Interviewer: The target is an OmpR family DNA-binding response regulator from Streptosporangiales, possibly just one domain of it.

Its sequence is: MRVLIVEDEAALADIVAEGLRDEGIAADVAYDTDSGTMLATTHKYDVIVLDRDTPALGYEDTRRRLAASRARLLVVAAPGDLETSPGADAYLTKPFTYPELIERVRALGTGGGHRVGL

The starting binder is: MSRKRIRREELEAYLEIIERAGPETVLLIIEHMSRRLARDRGFTPEDLEAAREAVLSEYARRQ

Computed backbone of the complex, before any changes:
């Protein structure tokens, strides 16, 4: 299973990626939406973890571009931002722990018959 | 009772990450710190609890 993390706070992105890698999950990091959408279209990922704050006002455009890939989308957001974050395959609210993140990523990766890009 | 302690530069580095990433990330940052201190510096559970308290106390003081 291969995961892409899209998170503009670099230290946080690297920490999330390290947590996944510690569990044997291959993880790449993109520090902005342009790099994230580029990687999602040039590589194959099973799950994309998108921090809602990274696209900010550009969420719907970013979601649409990521949906062009076959990856399942996990959106990470503050509870108050969930209403403005439609269209993901799953959600994880802040604050969260590594076990919660890993469980959600594994559920999306193993349930891979649900949403594919299209 | 002499135990390992978080270094000042380590404390400052974690606080800076929390400040940049936002308060909702505190639990994740603390868990990451704990894994690193246990793995890399051999912190015991007691050492980790003290380190967590040091970070949380200083974070609260700066608010």
């Amino acid at each position: 299973m291969r995961v892409l993390i899209v998170e503009d706070e670099a230290a946080l992105a690297d920490i999330v990626a390290e947590g996944l890698r510690d569990e044997g999950i291959a993880a790449d990091v993109a520090y902005d939406t342009d790099s994230g959408t580029m990687l999602a279209t040039t590589h194959k990922y099973d799950v994309i973890v998108l921090d809602r704050d990274t696209p900010a006002l550009g969420y719907e455009d970013t979601r649409r571009r990521l949906a062009a890939s076959r990856a399942r989308l996990l959106v990470v957001a503050a509870p108050g931002d969930l209403e403005t974050s439609p269209g993901a395959d799953a959600y994880l609210t802040k604050p969260f722990t590594y076990p919660e993140l890993i469980e959600r990523v594994r559920a999306l990766g193993t349930g891979g018959g649900h949403r594919v890009g299209l | 009772m002499s135990r390992k302690r978080i270094r000042r530069e380590e404390l400052e580095a974690y606080l800076e990450i929390i400040e940049r990433a936002g308060p909702e990330t505190v639990l994740l940052i603390i868990e990451h710190m704990s894994r690193r201190l246990a793995r890399d510096r051999g912190f015991t559970p007691e050492d980790l609890e003290a380190a967590r308290e040091a970070v949380l106390s200083e974070y609260a003081r700066r608010q």

Designer: Every structure and binding effect here comes from computation, with nothing measured.

Interviewer: What happens to affinity when Ala21Pro + Thr25Ser + Glu31Asp is introduced into the binder?

Designer: Predicted affinity falls sharply, and no reliable bound structure emerges. In the starting design, Ala21 on the binder's first helix and Thr25 on its second touch the target's Leu12, while Glu31 lies against the target's Tyr98. Proline can disrupt a helix and the other replacements are smaller, so both shape and contact may suffer. We keep the starting design.

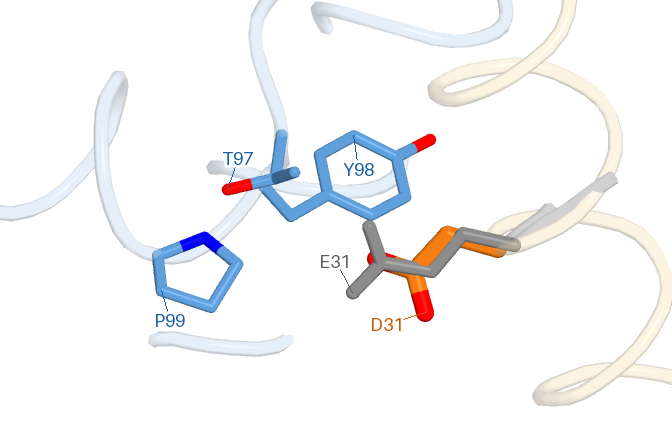
Glu31Asp near the target's Thr97, Tyr98 and Pro99, with the old side chain gray, the new one orange and target residues blue. These views use one predicted model apiece and draw its polar contacts as dashes; only those that persist from model to model count as bonds in the text.

Interviewer: Does Leu27Gly + Arg35Tyr + Arg39His loosen the binder's hold?

Designer: Yes, the predicted hold is far weaker, with no dependable placement. Both arginines, on the second helix, form salt bridges with the target: Arg35 to Asp22, and Arg39 to Glu18 and Asp22. Tyrosine and mostly neutral histidine are unlikely to replace that attraction. Leu27 has no consistent target contact, but glycine could destabilize its helix. None of these changes is kept.

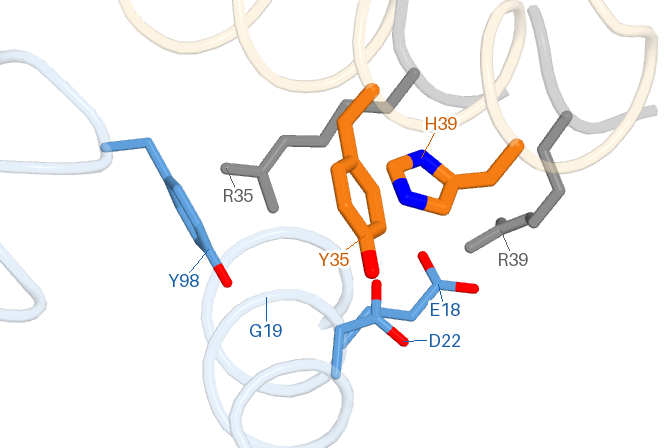
Arg35Tyr and Arg39His with the target's Glu18, Gly19, Asp22 and Tyr98.

Interviewer: Would Arg20Glu + Thr25Trp + Leu28Phe help or hurt the interaction?

Designer: It is predicted to help. Where threonine touched only the target's Leu12, Trp25 also reaches its Val16, Val76, Lys94 and Phe96. Phe28 keeps leucine's contacts with the target's Ile15, Phe96 and Tyr98, and adds Val16 and Leu101. Meanwhile, Arg20Glu turns a salt bridge with the target's Glu9 into a meeting of like charges. Broader hydrophobic contact plausibly outweighs that cost, though no single change can be credited. This becomes the best design so far.

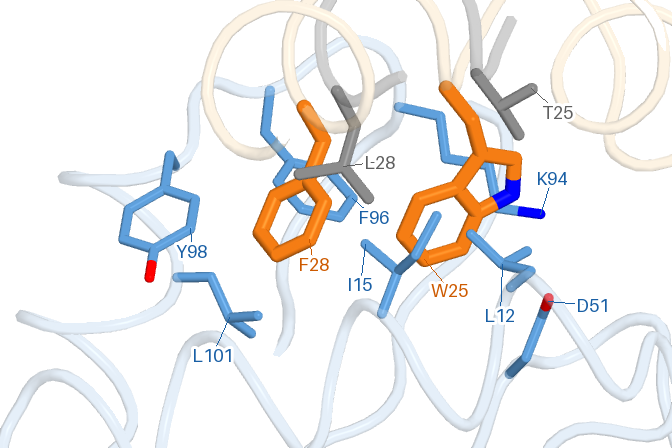
Leu28Phe and Thr25Trp with target residues including Leu12, Ile15, Lys94, Phe96 and Tyr98.

Interviewer: Does Glu24Gln make that binder less effective?

Designer: No, it is predicted to bind about equally well. Glu24, early in the second helix, forms a salt bridge with the target's Lys94 but also sits near its negatively charged Asp53. Glutamine still rests against Lys94 and gives up both the attraction and the repulsion, which may roughly cancel. Glu24 stays.

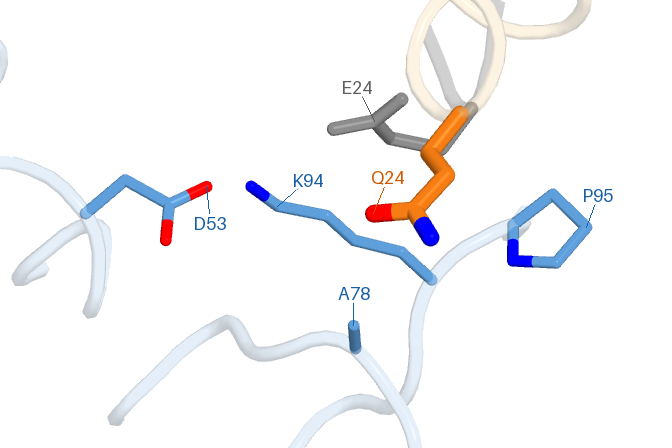
Glu24Gln with the target's Asp53, Ala78, Lys94 and Pro95.

Interviewer: How does affinity respond to Glu31Asp + His32Asn?

Designer: Computed affinity drops a long way. Asp31 still touches the target's Tyr98. His32, however, lay against the target's Ile15 and Glu18 and hydrogen-bonded to the latter, while Asn32 retains only Ile15. The binder's Ile29 also loses the target's Leu12, and its Arg36 loses the salt bridge to Asp22. The smaller side chains may seat the helix less well, so we drop the pair.

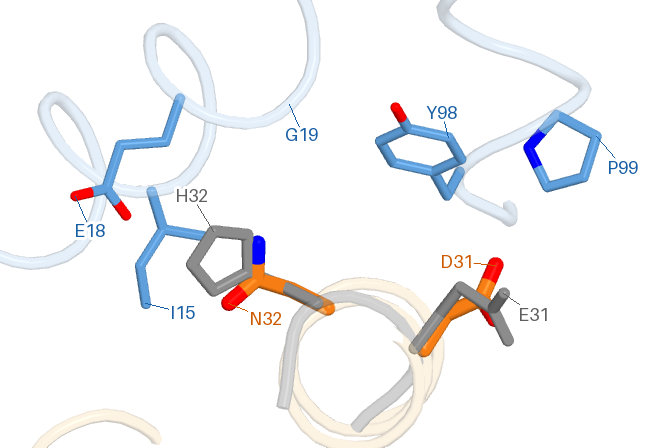
His32Asn and Glu31Asp with the target's Ile15, Glu18, Gly19, Tyr98 and Pro99.

Interviewer: Is the hold reduced by Ala21Asp + Glu24His + Leu27Gly?

Designer: Yes, greatly, according to the prediction, which leaves the binder's position uncertain. Aspartate puts a charge where Ala21 met the target's nonpolar Leu12. Histidine probably forfeits Glu24's salt bridge to the target's Lys94. Leu27 only grazed the target's Phe96, but glycine is a poor helix former. Any of these could contribute, and none carries forward.

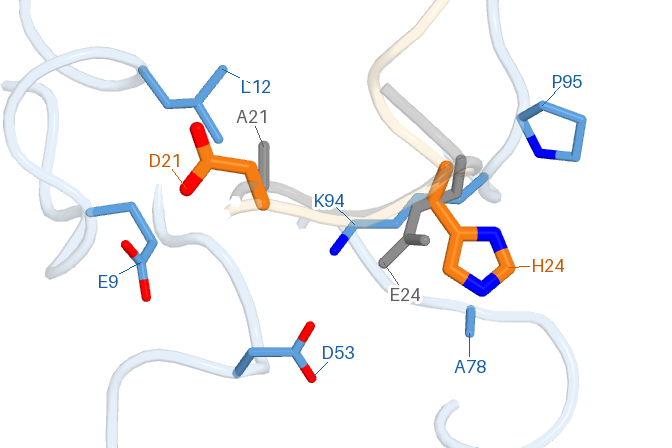
Glu24His and Ala21Asp with target residues including Glu9, Leu12, Asp53 and Lys94.

Interviewer: Would the interaction gain or lose from Glu31Arg + Arg35Phe?

Designer: It is expected to lose heavily, and no convincing complex forms. In the best design so far, both binder residues lie against the target's Tyr98, and Arg35 pairs with its Glu23. Phenylalanine cannot make that salt bridge, while arginine at 31 reverses the charge beside the tyrosine. Their effects can't be separated here, and both are discarded.

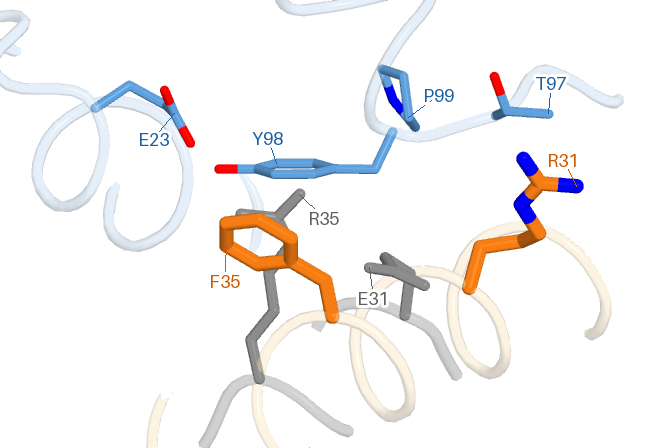
Arg35Phe and Glu31Arg with the target's Glu23, Thr97, Tyr98 and Pro99.

Interviewer: Does Glu24Gln + Phe28Leu leave the binder less effective?

Designer: Yes, predicted binding is weaker. Gln24 again lacks the salt bridge to the target's Lys94, and Leu28 keeps most of phenylalanine's contacts but not the target's Leu101. The binder's Trp25 and Ile29 lose the target's Val16 and Leu12, respectively, although its Arg39 gains a salt bridge to Glu18. Since Glu24Gln alone made little difference, looser packing around leucine is the likelier cause in this setting. The pair is not kept.

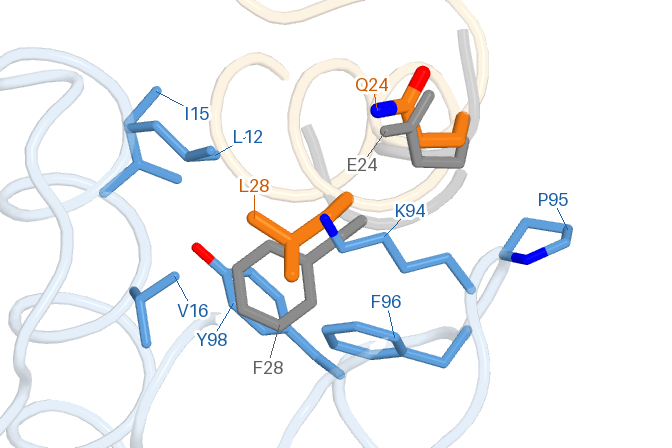
Phe28Leu and Glu24Gln with target residues including Ile15, Val16, Lys94, Phe96 and Tyr98.

Interviewer: What does Trp25Tyr + Glu31Phe do to affinity?

Designer: Predicted affinity falls steeply. Tyr25 keeps the target's Leu12 and Phe96 and picks up Pro95, but loses Val16, Val76 and Lys94. Its single ring may fill that hydrophobic site less well than tryptophan's double ring. Phe31 touches the target's Pro99 as well as Tyr98, so an added contact is no guarantee of improvement. We stay with Trp25 and Glu31.

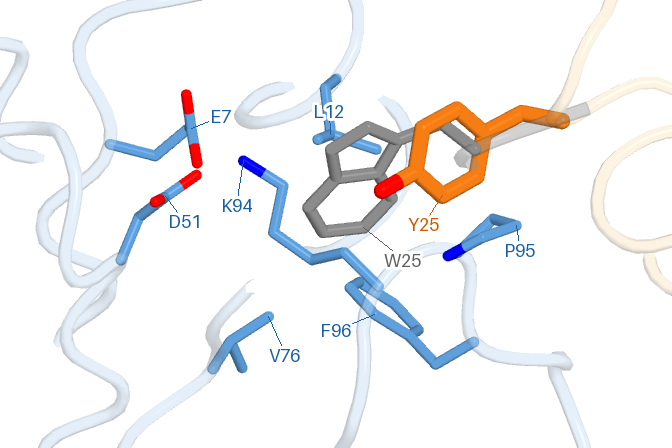
Trp25Tyr with target residues including Leu12, Val76, Lys94, Pro95 and Phe96.

Interviewer: Does Arg36Gln weaken the grip on the target?

Designer: Yes, the modelled grip weakens. Arg36, on the second helix, lies along the target's Glu18 and forms salt bridges with it and Asp22. Glutamine, shorter and neutral, merely brushes Glu18. As the only change here, it suggests that this acidic patch favors a long, positive side chain. Arg36 stays.

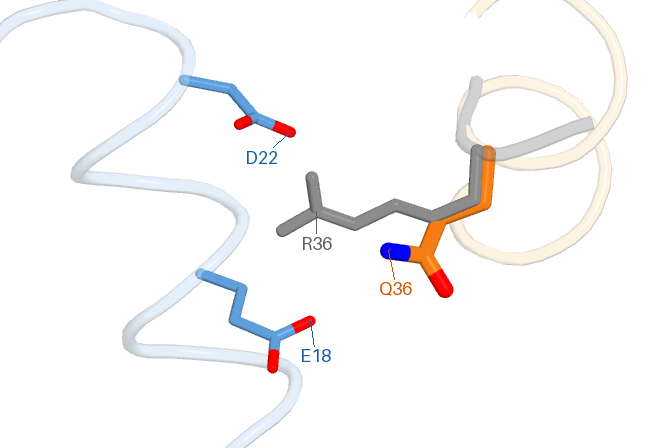
Arg36Gln with the target's Glu18 and Asp22.

Interviewer: Would Glu31Leu help or hurt?

Designer: It is predicted to hurt badly, leaving no trustworthy binding position. Glu31's only steady partner is the target's Tyr98, which leucine might seem well suited to touch, so the contacts don't explain so large a loss. We keep the glutamate.

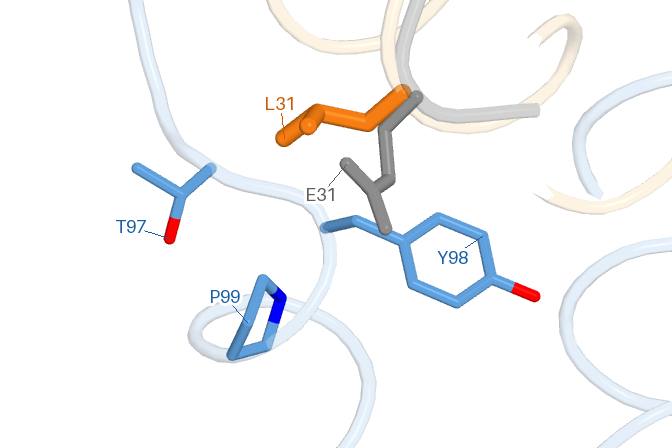
Glu31Leu with the target's Thr97, Tyr98 and Pro99.

Interviewer: Is the binder less effective with Ile17Leu + Ala21Leu?

Designer: No, it is predicted to be more effective. Both sit on the first helix. Leu17 keeps the target's Ile15 and gives up Ala11, while Leu21 extends beyond alanine's contact with Leu12 to the target's Glu9 and Ala11. The binder's Glu24 and Trp25 now meet the target's Pro95, and Glu24 no longer crowds Asp53. Fuller nonpolar coverage around Leu12 may explain the gain, though the credit belongs to the pair. This is now the best design so far.

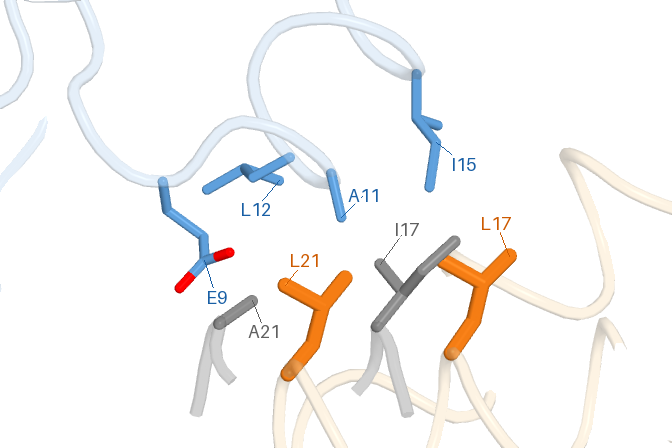
Ala21Leu and Ile17Leu with the target's Glu9, Ala11, Leu12 and Ile15.

Interviewer: Where does affinity go with Leu17Ile + Arg36Asn + Arg39Tyr?

Designer: Down, in the prediction. Position 17 touches the target's Ile15 either way. Arg36 had a salt bridge to the target's Glu18, and Arg39 to both Glu18 and Asp22. Asn36 only skims those acids, and Tyr39 finds no lasting partner. The lost charge pairs probably outweigh a new hydrogen bond from the binder's His32 to the target's Tyr98. We set this variant aside.

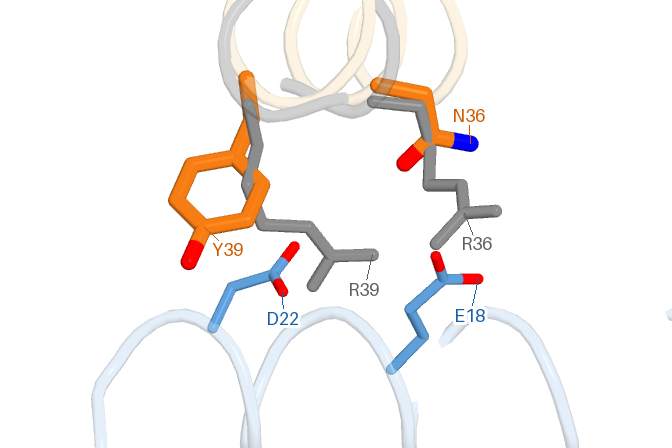
Arg36Asn and Arg39Tyr with the target's Glu18 and Asp22.

Interviewer: Does Leu17Trp + Trp25Lys reduce the hold?

Designer: Yes, the predicted hold is much reduced, and the binder has no well-defined placement. Trp25 lay against the target's Leu12, Lys94, Pro95 and Phe96. Lysine removes that broad ring and brings a positive charge toward a largely nonpolar site bordered by another lysine. Tryptophan at 17 may also be too bulky beside the target's Ile15. Neither change is adopted.

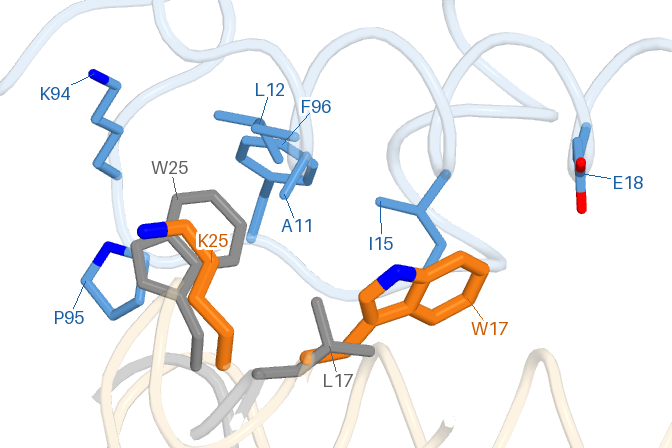
Trp25Lys and Leu17Trp with target residues including Leu12, Ile15, Lys94, Pro95 and Phe96.

Interviewer: Would Glu31Arg on its own help or hurt?

Designer: Hurt, by the computation. The binder takes up a different pose, in which Arg31 forms a salt bridge with the target's Asp22 instead of resting on its Tyr98. The added positive charge may draw this part of the helix toward the acidic patch at the expense of the earlier fit. Glu31 remains.

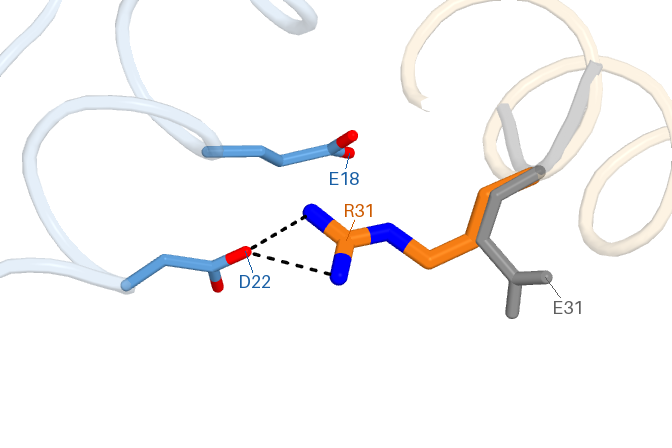
Glu31Arg with the target's Glu18 and Asp22, the old binder laid onto the new pose.

Interviewer: Does Phe28Trp + Arg35Phe make for less effective binding?

Designer: Yes, predicted binding is far weaker, and the binder shifts. Phe28 touched the target's Leu12, Ile15, Phe96 and Tyr98, whereas Trp28 keeps only Tyr98, perhaps because it is too large to sit in the same place. Phe35 has neither arginine's salt bridge to the target's Glu23 nor any other stable contact. Both changes are dropped.

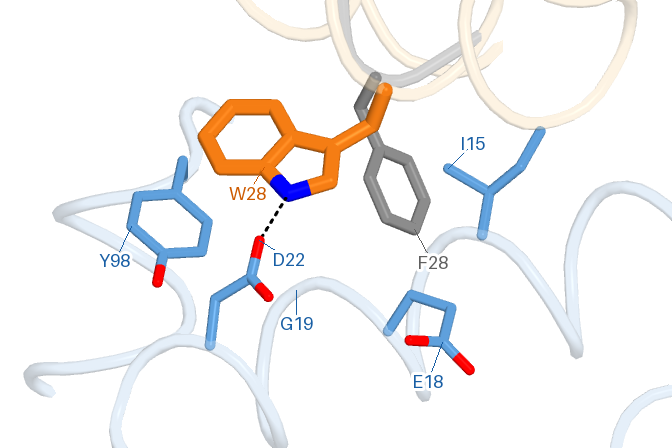
Phe28Trp with target residues including Ile15, Glu18, Asp22 and Tyr98, the old binder laid onto the new pose.

Interviewer: What happens to affinity with Phe28Leu alone?

Designer: Predicted affinity rises, so we keep it. Leu28 retains the target's Ile15 and Tyr98, gives up Leu12 and Phe96, and gains Thr97. The binder's His32 now meets Tyr98, and its Arg35 gains a salt bridge to the target's Asp22. The same change accompanied a loss earlier, alongside Glu24Gln and before Leu17 and Leu21 arrived. With those leucines present, a smaller residue may let the second helix settle better, so the preferred size seems to depend on the neighbors.

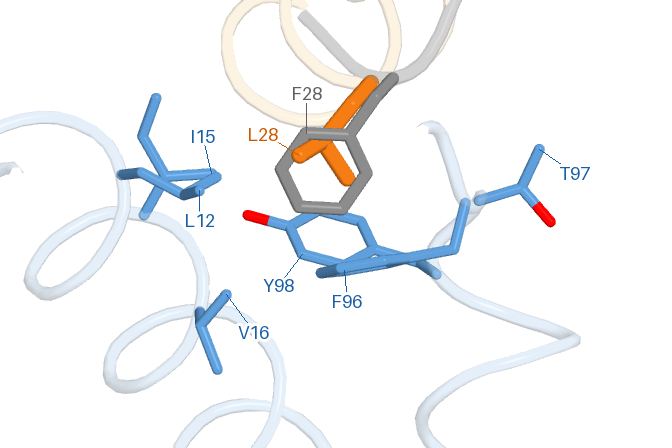
Phe28Leu with the target's Leu12, Ile15, Val16, Phe96, Thr97 and Tyr98.

Interviewer: Which design comes out best overall?

Designer: That last variant, which has a confidently modelled interface and is predicted to bind far better than the start. It carries Ile17Leu + Arg20Glu + Ala21Leu + Thr25Trp, with position 28 back at its original leucine.

Its sequence is: MSRKRIRREELEAYLELIEELGPEWVLLIIEHMSRRLARDRGFTPEDLEAAREAVLSEYARRQ

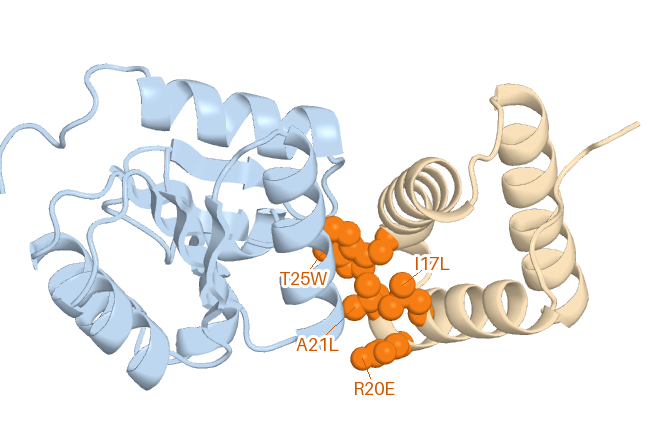
The final complex, with the target pale blue, the binder pale orange and side chains that differ from the start as orange spheres.

Interviewer: So what does this target want from a binder?

Designer: The predictions favor a hydrophobic core flanked by positive charge. The binder's Leu17 and Leu21 cover the target's Ala11, Leu12 and Ile15, and Trp25 spans its Leu12, Lys94, Pro95 and Phe96. Position 28 suits leucine or phenylalanine, depending on its surroundings, against the target's Ile15 and Tyr98. His32 touches those same residues, and Glu31 is worth keeping beside Tyr98, since every variant replacing it fares worse. Arginines at 35, 36 and 39 meet the target's acidic Glu18, Asp22 and Glu23.

Position 24 can tolerate glutamine. Glu20 still faces a like charge in the target's Glu9 and is never tested alone, so it should not be read as a preference.

The predictions argue against neutralizing those arginines. More tentatively, because these changes come in combinations, they also argue against shrinking Trp25, putting tryptophan at 17 or 28, placing charge at 21 or 25, and introducing proline or glycine into the binding helices.